# Shaping a nanobody against a DUF433 protein

The starting design is a 126-residue nanobody set against a DUF433 domain-containing protein from Chloroflexota.

Target sequence: MVTVESIDLITIDPDMRGGRPCIAGTGLRVIDITMATIFHDRTPGEIASDFDVSLAEVYAALAYYYQHKAQLDQDIREQVSIAQQFKQQSLGSQHASLLS

Starting nanobody: EVQLLESGGGLVQPGGSLRLSCAASGFTSSTLAMSWVRQAPGKGPEWVSGIILRSGKAYYADSVQGRFTISRDNSKNTLYLQMNSLRAEDTAVYYCARSDQILWVDSGLVFLPDSRGQGTLVTVSS

Structure prediction before any mutation:
Amino acid sequence: MVTVESIDLITIDPDMRGGRPCIAGTGLRVIDITMATIFHDRTPGEIASDFDVSLAEVYAALAYYYQHKAQLDQDIREQVSIAQQFKQQSLGSQHASLLS
Amino acid sequence: EVQLLESGGGLVQPGGSLRLSCAASGFTSSTLAMSWVRQAPGKGPEWVSGIILRSGKAYYADSVQGRFTISRDNSKNTLYLQMNSLRAEDTAVYYCARSDQILWVDSGLVFLPDSRGQGTLVTVSS
């Protein structure tokens, strides 16, 4: 008889990061981990050090990413676009639409 | 609500030091990072330094690397910027900022500020 073992390291909380998938007990989104490893060549070990999370948590975030790749890639493109727009304008601007 | 109050600015000679403070309150579990951003007269804002709250790991702009140190005191919810070897080009209003988003882009980490204080003026002049 097969039993399913769960890895309870990724959570969705509507009050955390707009309901985006996060490493449990943190504000770190799955897409934060994904962008660092996949787009900027950070190793899982470096990410674990940068954010003080376990290697198990980093790999769980990556596994979750690949299970939901189409949705999360769209979110990544949107977030990268926002960041690039922000760099072109002004860092630290107190525009109401950026603060809400 | 997040509240940020900068202090410690003033007039200092080149080569001198200052320590800026940022009293912070109203953080939520979604607050990931804090940073210092400066704006020189007639120029756009410039990110100076940031710290990831969970790890305590600090990041610096190339222009201040080795001269400035960001730190925080969790017991007082206070962020600091120790500025050494100050130069005339460091003259700016310095803002403390909170970030609930950190993104990796081509040039590394971008701390996306969602709130900042009113700033404290640092003038470096002989």
């Amino acid at each position: 008889m097969v039993t399913v073992e769960s890895i309870d390291l990724i959570t969705i909380d509507p009050d955390m990061r707009g309901g985006r998938p996060c490493i449990a007990g943190t504000g770190l989104r799955v897409i934060d981990i994904t962008m660092a490893t996949i787009f900027h060549d950070r190793t899982p070990g470096e990410i674990a050090s940068d954010f003080d999370v376990s290697l198990a948590e980093v790999y769980a975030a990556l596994a979750y990413y690949y299970q939901h790749k189409a949705q999360l890639d769209q979110d990544i493109r949107e977030q990268v676009s926002i960041a690039q727009q922000f760099k072109q304008q002004s860092l630290g601007s107190q525009h109401a639409s950026l603060l809400s | 609500e997040v509240q940020l109050l900068e202090s410690g600015g003033g007039l200092v000679q080149p080569g001198g030091s200052l320590r800026l403070s940022c009293a912070a309150s109203g953080f939520t579990s979604s607050t990931l990072a804090m940073s210092w951003v400066r704006q020189a007269p007639g120029k756009g804002p410039e990110w100076v330094s940031g710290i990831i709250l969970r790890s305590g790991k600090a990041y610096y702009a190339d222009s201040v690397q080795g001269r400035f140190t960001i730190s925080r005191d969790n017991s007082k919810n206070t962020l600091y910027l120790q500025m050494n070897s100050l130069r005339a080009e460091d003259t700016a209003v310095y803002y403390c900022a909170r970030s609930d988003q950190i993104l990796w882009v081509d040039s590394g980490l971008v701390f996306l500020p969602d709130s900042r204080g009113q700033g404290t003026l640092v003038t470096v002049s002989s």

Numbering is sequential along each chain, not by an antibody scheme. CDR1 rests at target G27, CDR2 covers the target's D50 to V53 stretch, and CDR3 reaches from target R17 to the helices bearing H40 and F86. Nothing here is measured: all structures and outcomes are computed predictions. Each mutant is built from, and compared with, the best design so far, called the baseline.

## 1. D100→I

In CDR3, D100 hydrogen-bonds through its backbone to target R17. The isoleucine mutant is predicted to behave much like the baseline and is not kept. The binder shifts but the bond survives, probably because it needs no particular side chain.

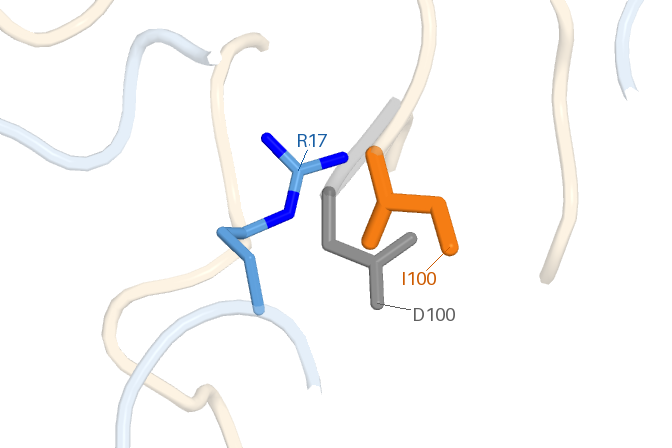
D100→I beside target R17, with the old side chain gray, the new one orange and target residues blue. In every panel, a dashed line is a polar contact in that particular model; the text follows the consensus of the predictions, so the two can differ.

## 2. I52→T and I102→P

I52 in CDR2 lies against target F51, while I102 in CDR3 grazes target R29, D32 and F51. This mutant is expected to associate less readily than the baseline and is dropped. No reliable placement emerges. Threonine may weaken a hydrophobic contact, or proline may distort CDR3, but their effects cannot be separated.

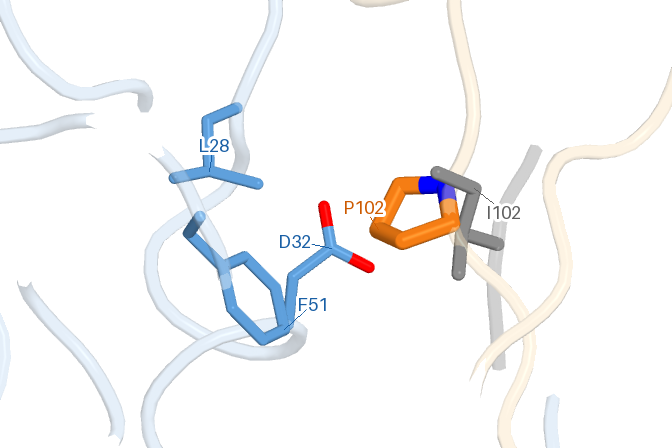
I102→P with target L28, D32 and F51.

## 3. K57→Y

K57 in CDR2 forms a salt bridge with target D50 but sits near the like charge of target R42. With tyrosine, predicted affinity is neither gained nor lost, so lysine stays. The binder shifts and Y57 leans on D50. Losing an attraction and a repulsion together may roughly cancel.

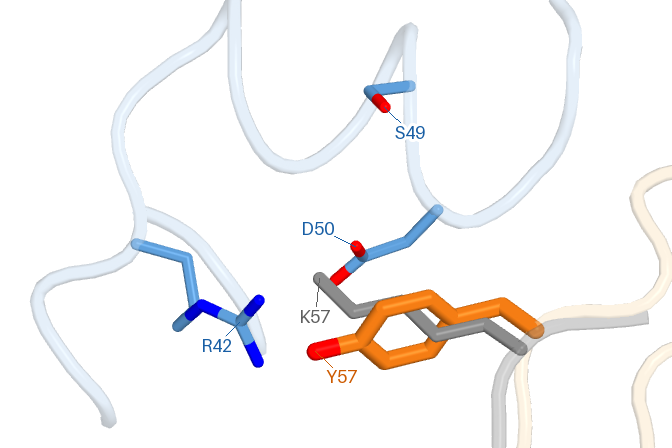
K57→Y with target R42, S49 and D50.

## 4. S29→Y

S29 in CDR1 only brushes target M16 and G27. The computed call for tyrosine is no change, and the baseline stands. The ring settles against M16, but binder Y59 loses its hydrogen bond to target D50 and binder P113 leaves target F86, perhaps offsetting the new contact.

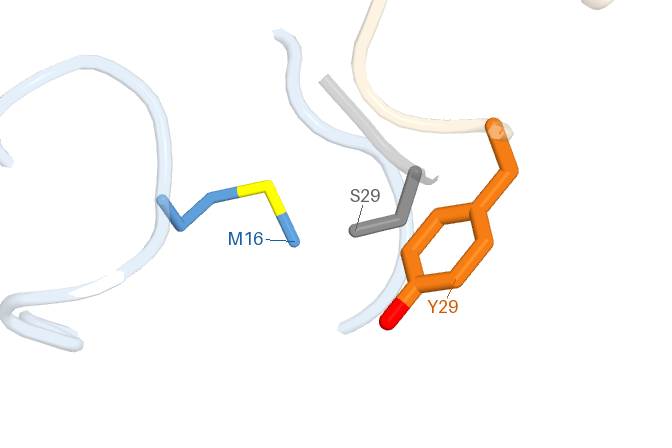
S29→Y with target M16.

## 5. S55→V and I102→Q

S55 in CDR2 hydrogen-bonds to the backbone of target D50 and touches F51 and D52; binder I102 skims target R29, D32 and F51. The predicted verdict is an impaired binder, and neither replacement is kept. The complex has no dependable arrangement. Valine cannot make serine's side-chain hydrogen bond, but I102 changes too, so the cause remains open.

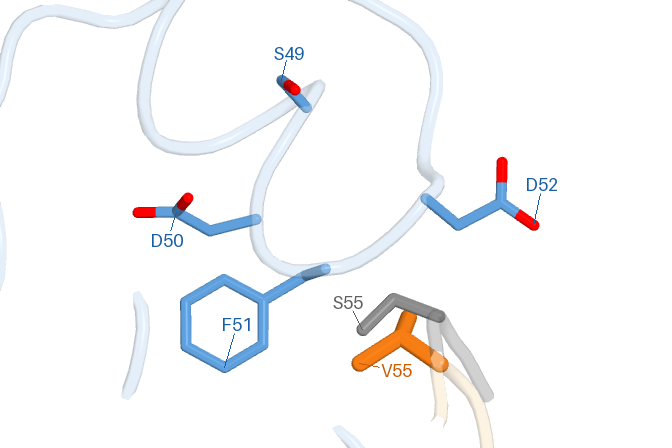
S55→V with target S49, D50, F51 and D52.

## 6. L32→V

L32 in CDR1 rests on target G27. Valine leaves modelled binding about as it is, so leucine remains. V32 touches target R17 instead. Binder K57 moves away from target R42, while binder Y59 loses its bond to target D50, suggesting a roughly even trade.

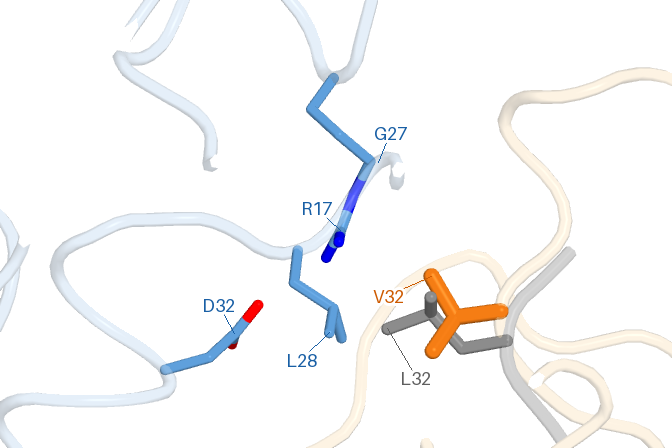
L32→V with target R17, G27, L28 and D32.

## 7. S30→W

S30 in CDR1 makes only glancing contact with target M16 and R17. The tryptophan mutant is predicted to behave as an improved binder and becomes the baseline.

W30 spreads across target R17, T26, G27 and L28 and hydrogen-bonds to the T26 backbone. The broad indole probably covers loop surface that serine cannot reach, helped by the lack of a side chain at G27. As the binder resettles, its L32 meets target F51 and its Q101 bonds to target R29, while its V105 loses a backbone bond to target H40.

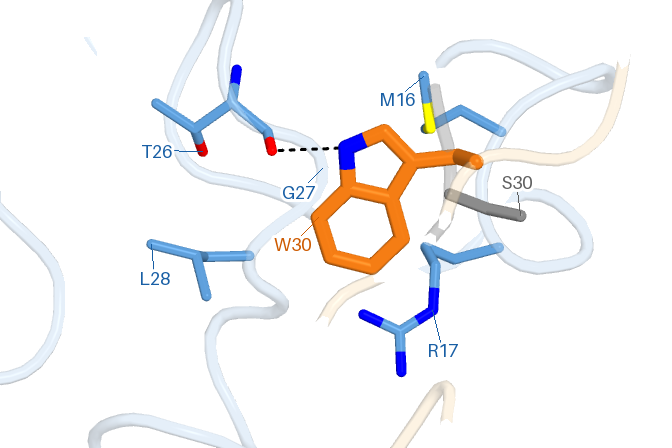
S30→W with target M16, R17, T26, G27 and L28.

## 8. Q101→Y

Q101 in CDR3 lies against target R29 and hydrogen-bonds to both R29 and Q79. The tyrosine mutant is expected to associate about as readily as the baseline and is set aside. Y101 gives up those bonds and rests on Q79. In the shifted complex, binder D100 gains a salt bridge to target R17, which may compensate.

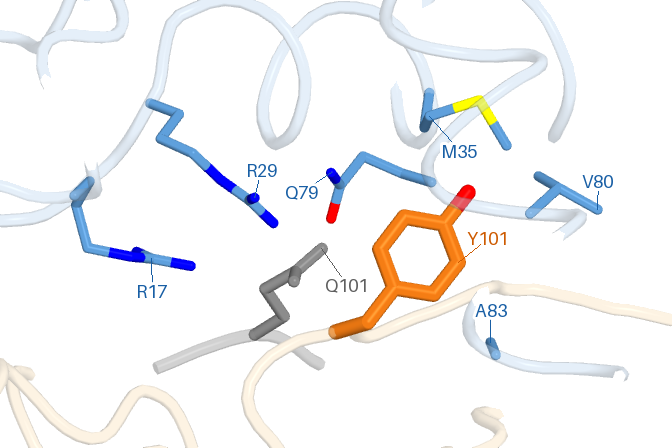
Q101→Y with target R17, R29, M35, Q79, V80 and A83.

## 9. R54→L and V105→I

R54 in CDR2 contacts target T26, F51, D52 and V53, bonding to the backbones of F51 and D52. V105 in CDR3 touches target K87. With both replacements, predicted affinity is gained, and the pair joins W30 in the baseline.

L54 nestles against target T26, L28 and F51, whereas I105 hardly reaches target H40. The binder shifts, and its Q101 loses the bond to target R29. Leucine plausibly suits this largely nonpolar patch better than a charged arginine does, although neither replacement is tested alone.

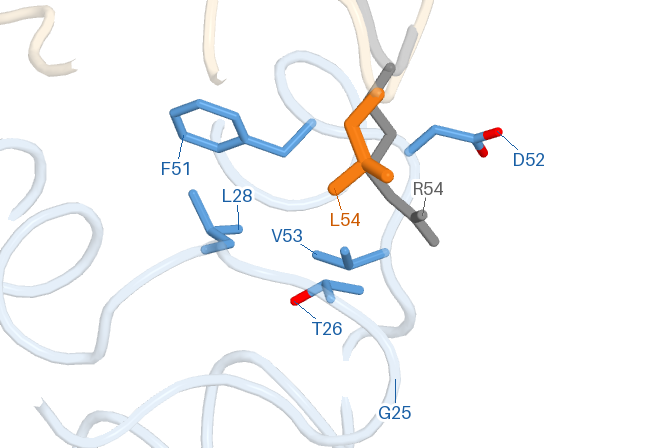
R54→L with target T26, L28, F51, D52 and V53.

## 10. W30→D

Binder W30 now covers target M16, R17, T26, G27 and L28. The computed call for aspartate is a loss, so tryptophan stays. D30 engages only R17, through a salt bridge, close contact and a bond to its backbone. The binder shifts, parting its L32 from target F51 and its L54 from target L28. A charge pair apparently cannot replace broad coverage.

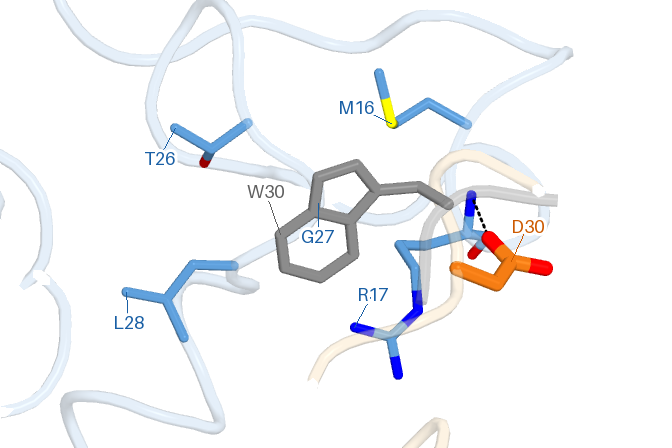
W30→D with target M16, R17, T26, G27 and L28.

## 11. W30→N

Asparagine replaces the same CDR1 tryptophan, which spans the target loops around R17 and G27. The predicted verdict is a severely impaired binder, and it is discarded. N30 touches target R17 and bonds to its backbone. In the shifted complex, binder L103 gains target Q79, but binder I52 and W104 lose their packing against target D50. The missing salt bridge may explain why asparagine fares worse than aspartate.

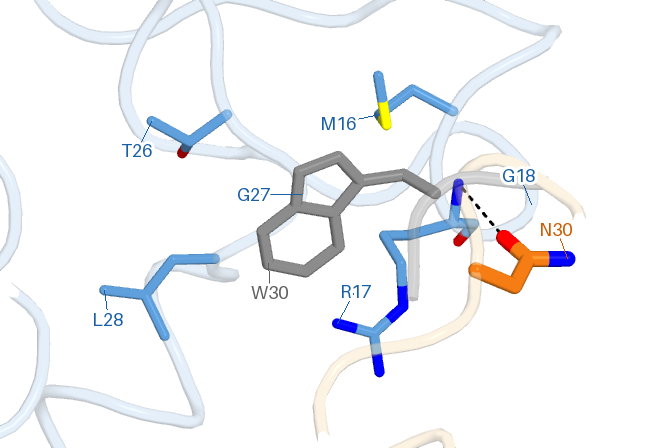
W30→N with target M16, R17, G18, T26, G27 and L28.

## 12. W30→S

This replacement returns the starting serine to the site where W30 lies over target M16, R17 and T26 to L28. It greatly weakens predicted binding and is not kept. S30 touches only R17, and binder L32 loses target F51. Serine seems too small to span the loops and has no charge to compensate.

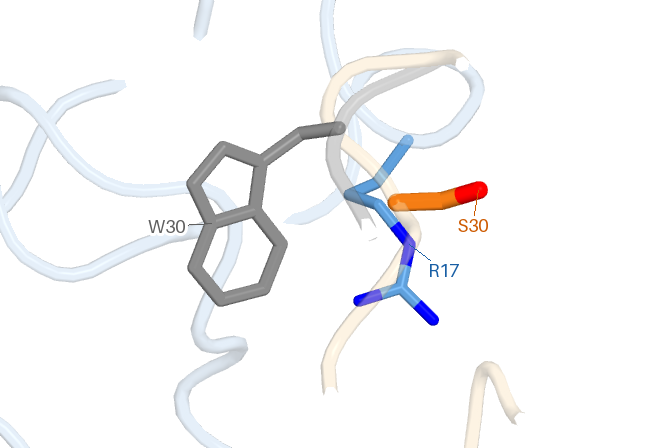
W30→S with target R17, the old binder superimposed on the new pose.

## 13. L32→Y and D106→E

L32 in CDR1 sits against target F51, while D106 in CDR3 has no lasting target contact. The mutant is predicted to behave as a badly compromised binder, and the baseline holds. It cannot be placed on the target with confidence. Tyrosine may crowd a site that earlier tolerated the smaller valine, but a contribution from E106 cannot be excluded.

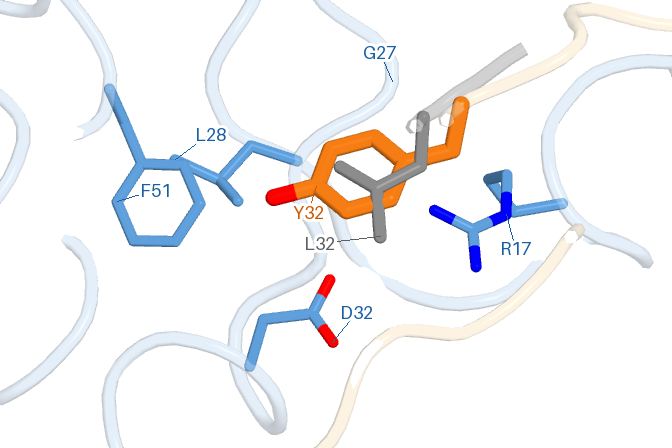
L32→Y with target R17, G27, L28, D32 and F51.

## 14. L109→I

L109 in CDR3 makes no consistent contact with the target. The isoleucine mutant is expected to associate more readily and becomes the baseline. I109 has no steady partner either, although binder Q101 gains a hydrogen bond to the backbone of target Q79. Contacts at position 109 do not explain the result; the β-branched side chain might alter the loop's shape.

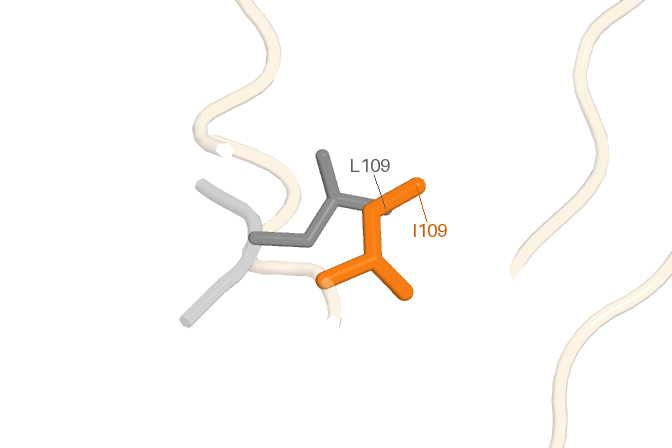
L109→I, with no target residue near enough to draw.

## 15. W104→F

W104 in CDR3 lies against target A36, R42 and D50, and its backbone bonds to target H40. With phenylalanine, predicted affinity is lost, so tryptophan is retained. F104 keeps these partners and adds target F51, which binder I102 also gains. The contacts therefore do not explain the loss, though the smaller ring may fill the space less well.

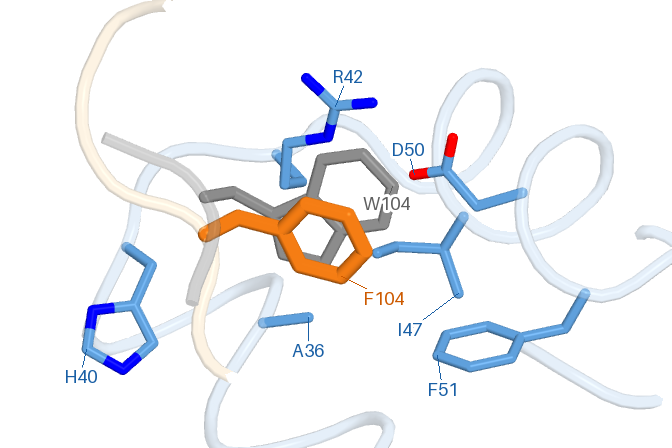
W104→F with target A36, H40, R42, I47, D50 and F51.

## 16. W30→S with I109 present

Serine again replaces W30, which still covers target M16, R17 and T26 to L28 in the baseline carrying I109. The computed call is a large loss, and W30 stays. S30 holds only R17. The binder shifts, its I102 gains target F51, and its Q101 loses the bond to the target Q79 backbone. The need for broad coverage appears to persist in this background.

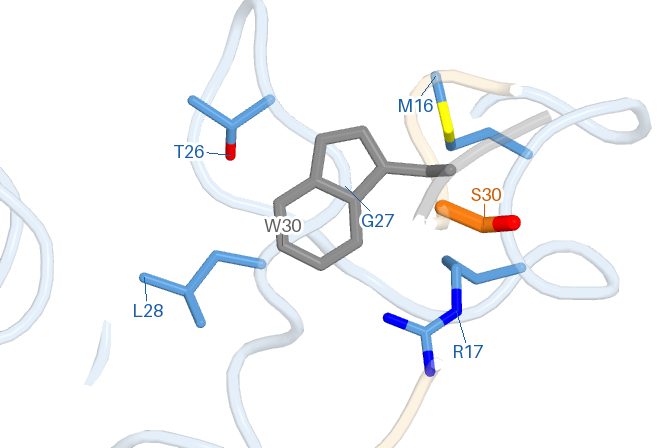
W30→S with target M16, R17, T26, G27 and L28.

## What the target wants

The best design carries S30→W, R54→L, V105→I and L109→I. It is predicted to be far better than the start, with moderate confidence in its modelled interface.

Final nanobody: EVQLLESGGGLVQPGGSLRLSCAASGFTSWTLAMSWVRQAPGKGPEWVSGIILLSGKAYYADSVQGRFTISRDNSKNTLYLQMNSLRAEDTAVYYCARSDQILWIDSGIVFLPDSRGQGTLVTVSS

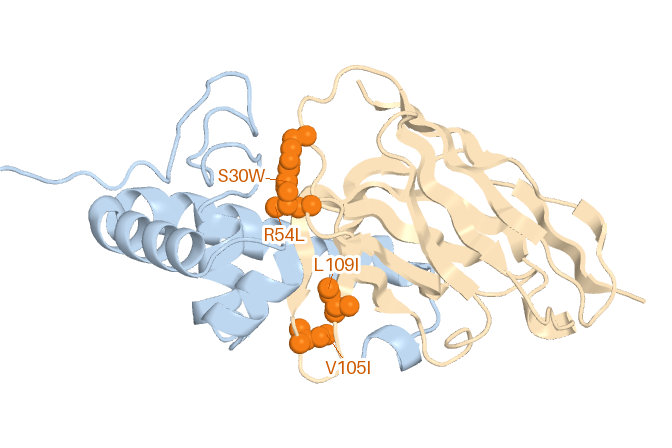
The whole final complex, with the target pale blue, the binder pale orange and side chains that differ from the start as orange spheres.

The predictions most clearly favor tryptophan at binder position 30, spread over target M16, R17 and T26 to L28. They also prefer tryptophan to phenylalanine at binder position 104, beside target A36, R42 and D50. The favored design surrounds target F51 with the binder's aliphatic L32, I52 and L54, though the support for these comes from paired replacements. Isoleucine is favored at binder position 109, apparently for an indirect reason.

Polar contacts complete this interface: binder S55, K57 and Y59 engage target D50, binder D100 pairs with target R17, and binder Q101 bonds to target Q79. Positions 57, 100 and 101 each tolerate a replacement in earlier baselines. Binder L112 and P113 cover target F86 but are untested.

The predictions argue against small polar or acidic residues at binder position 30. They also disfavor L32→Y with D106→E, I52→T with I102→P, and S55→V with I102→Q. Overall, they favor broad, well-fitted aromatic and aliphatic contact on the target's loops and around its F51.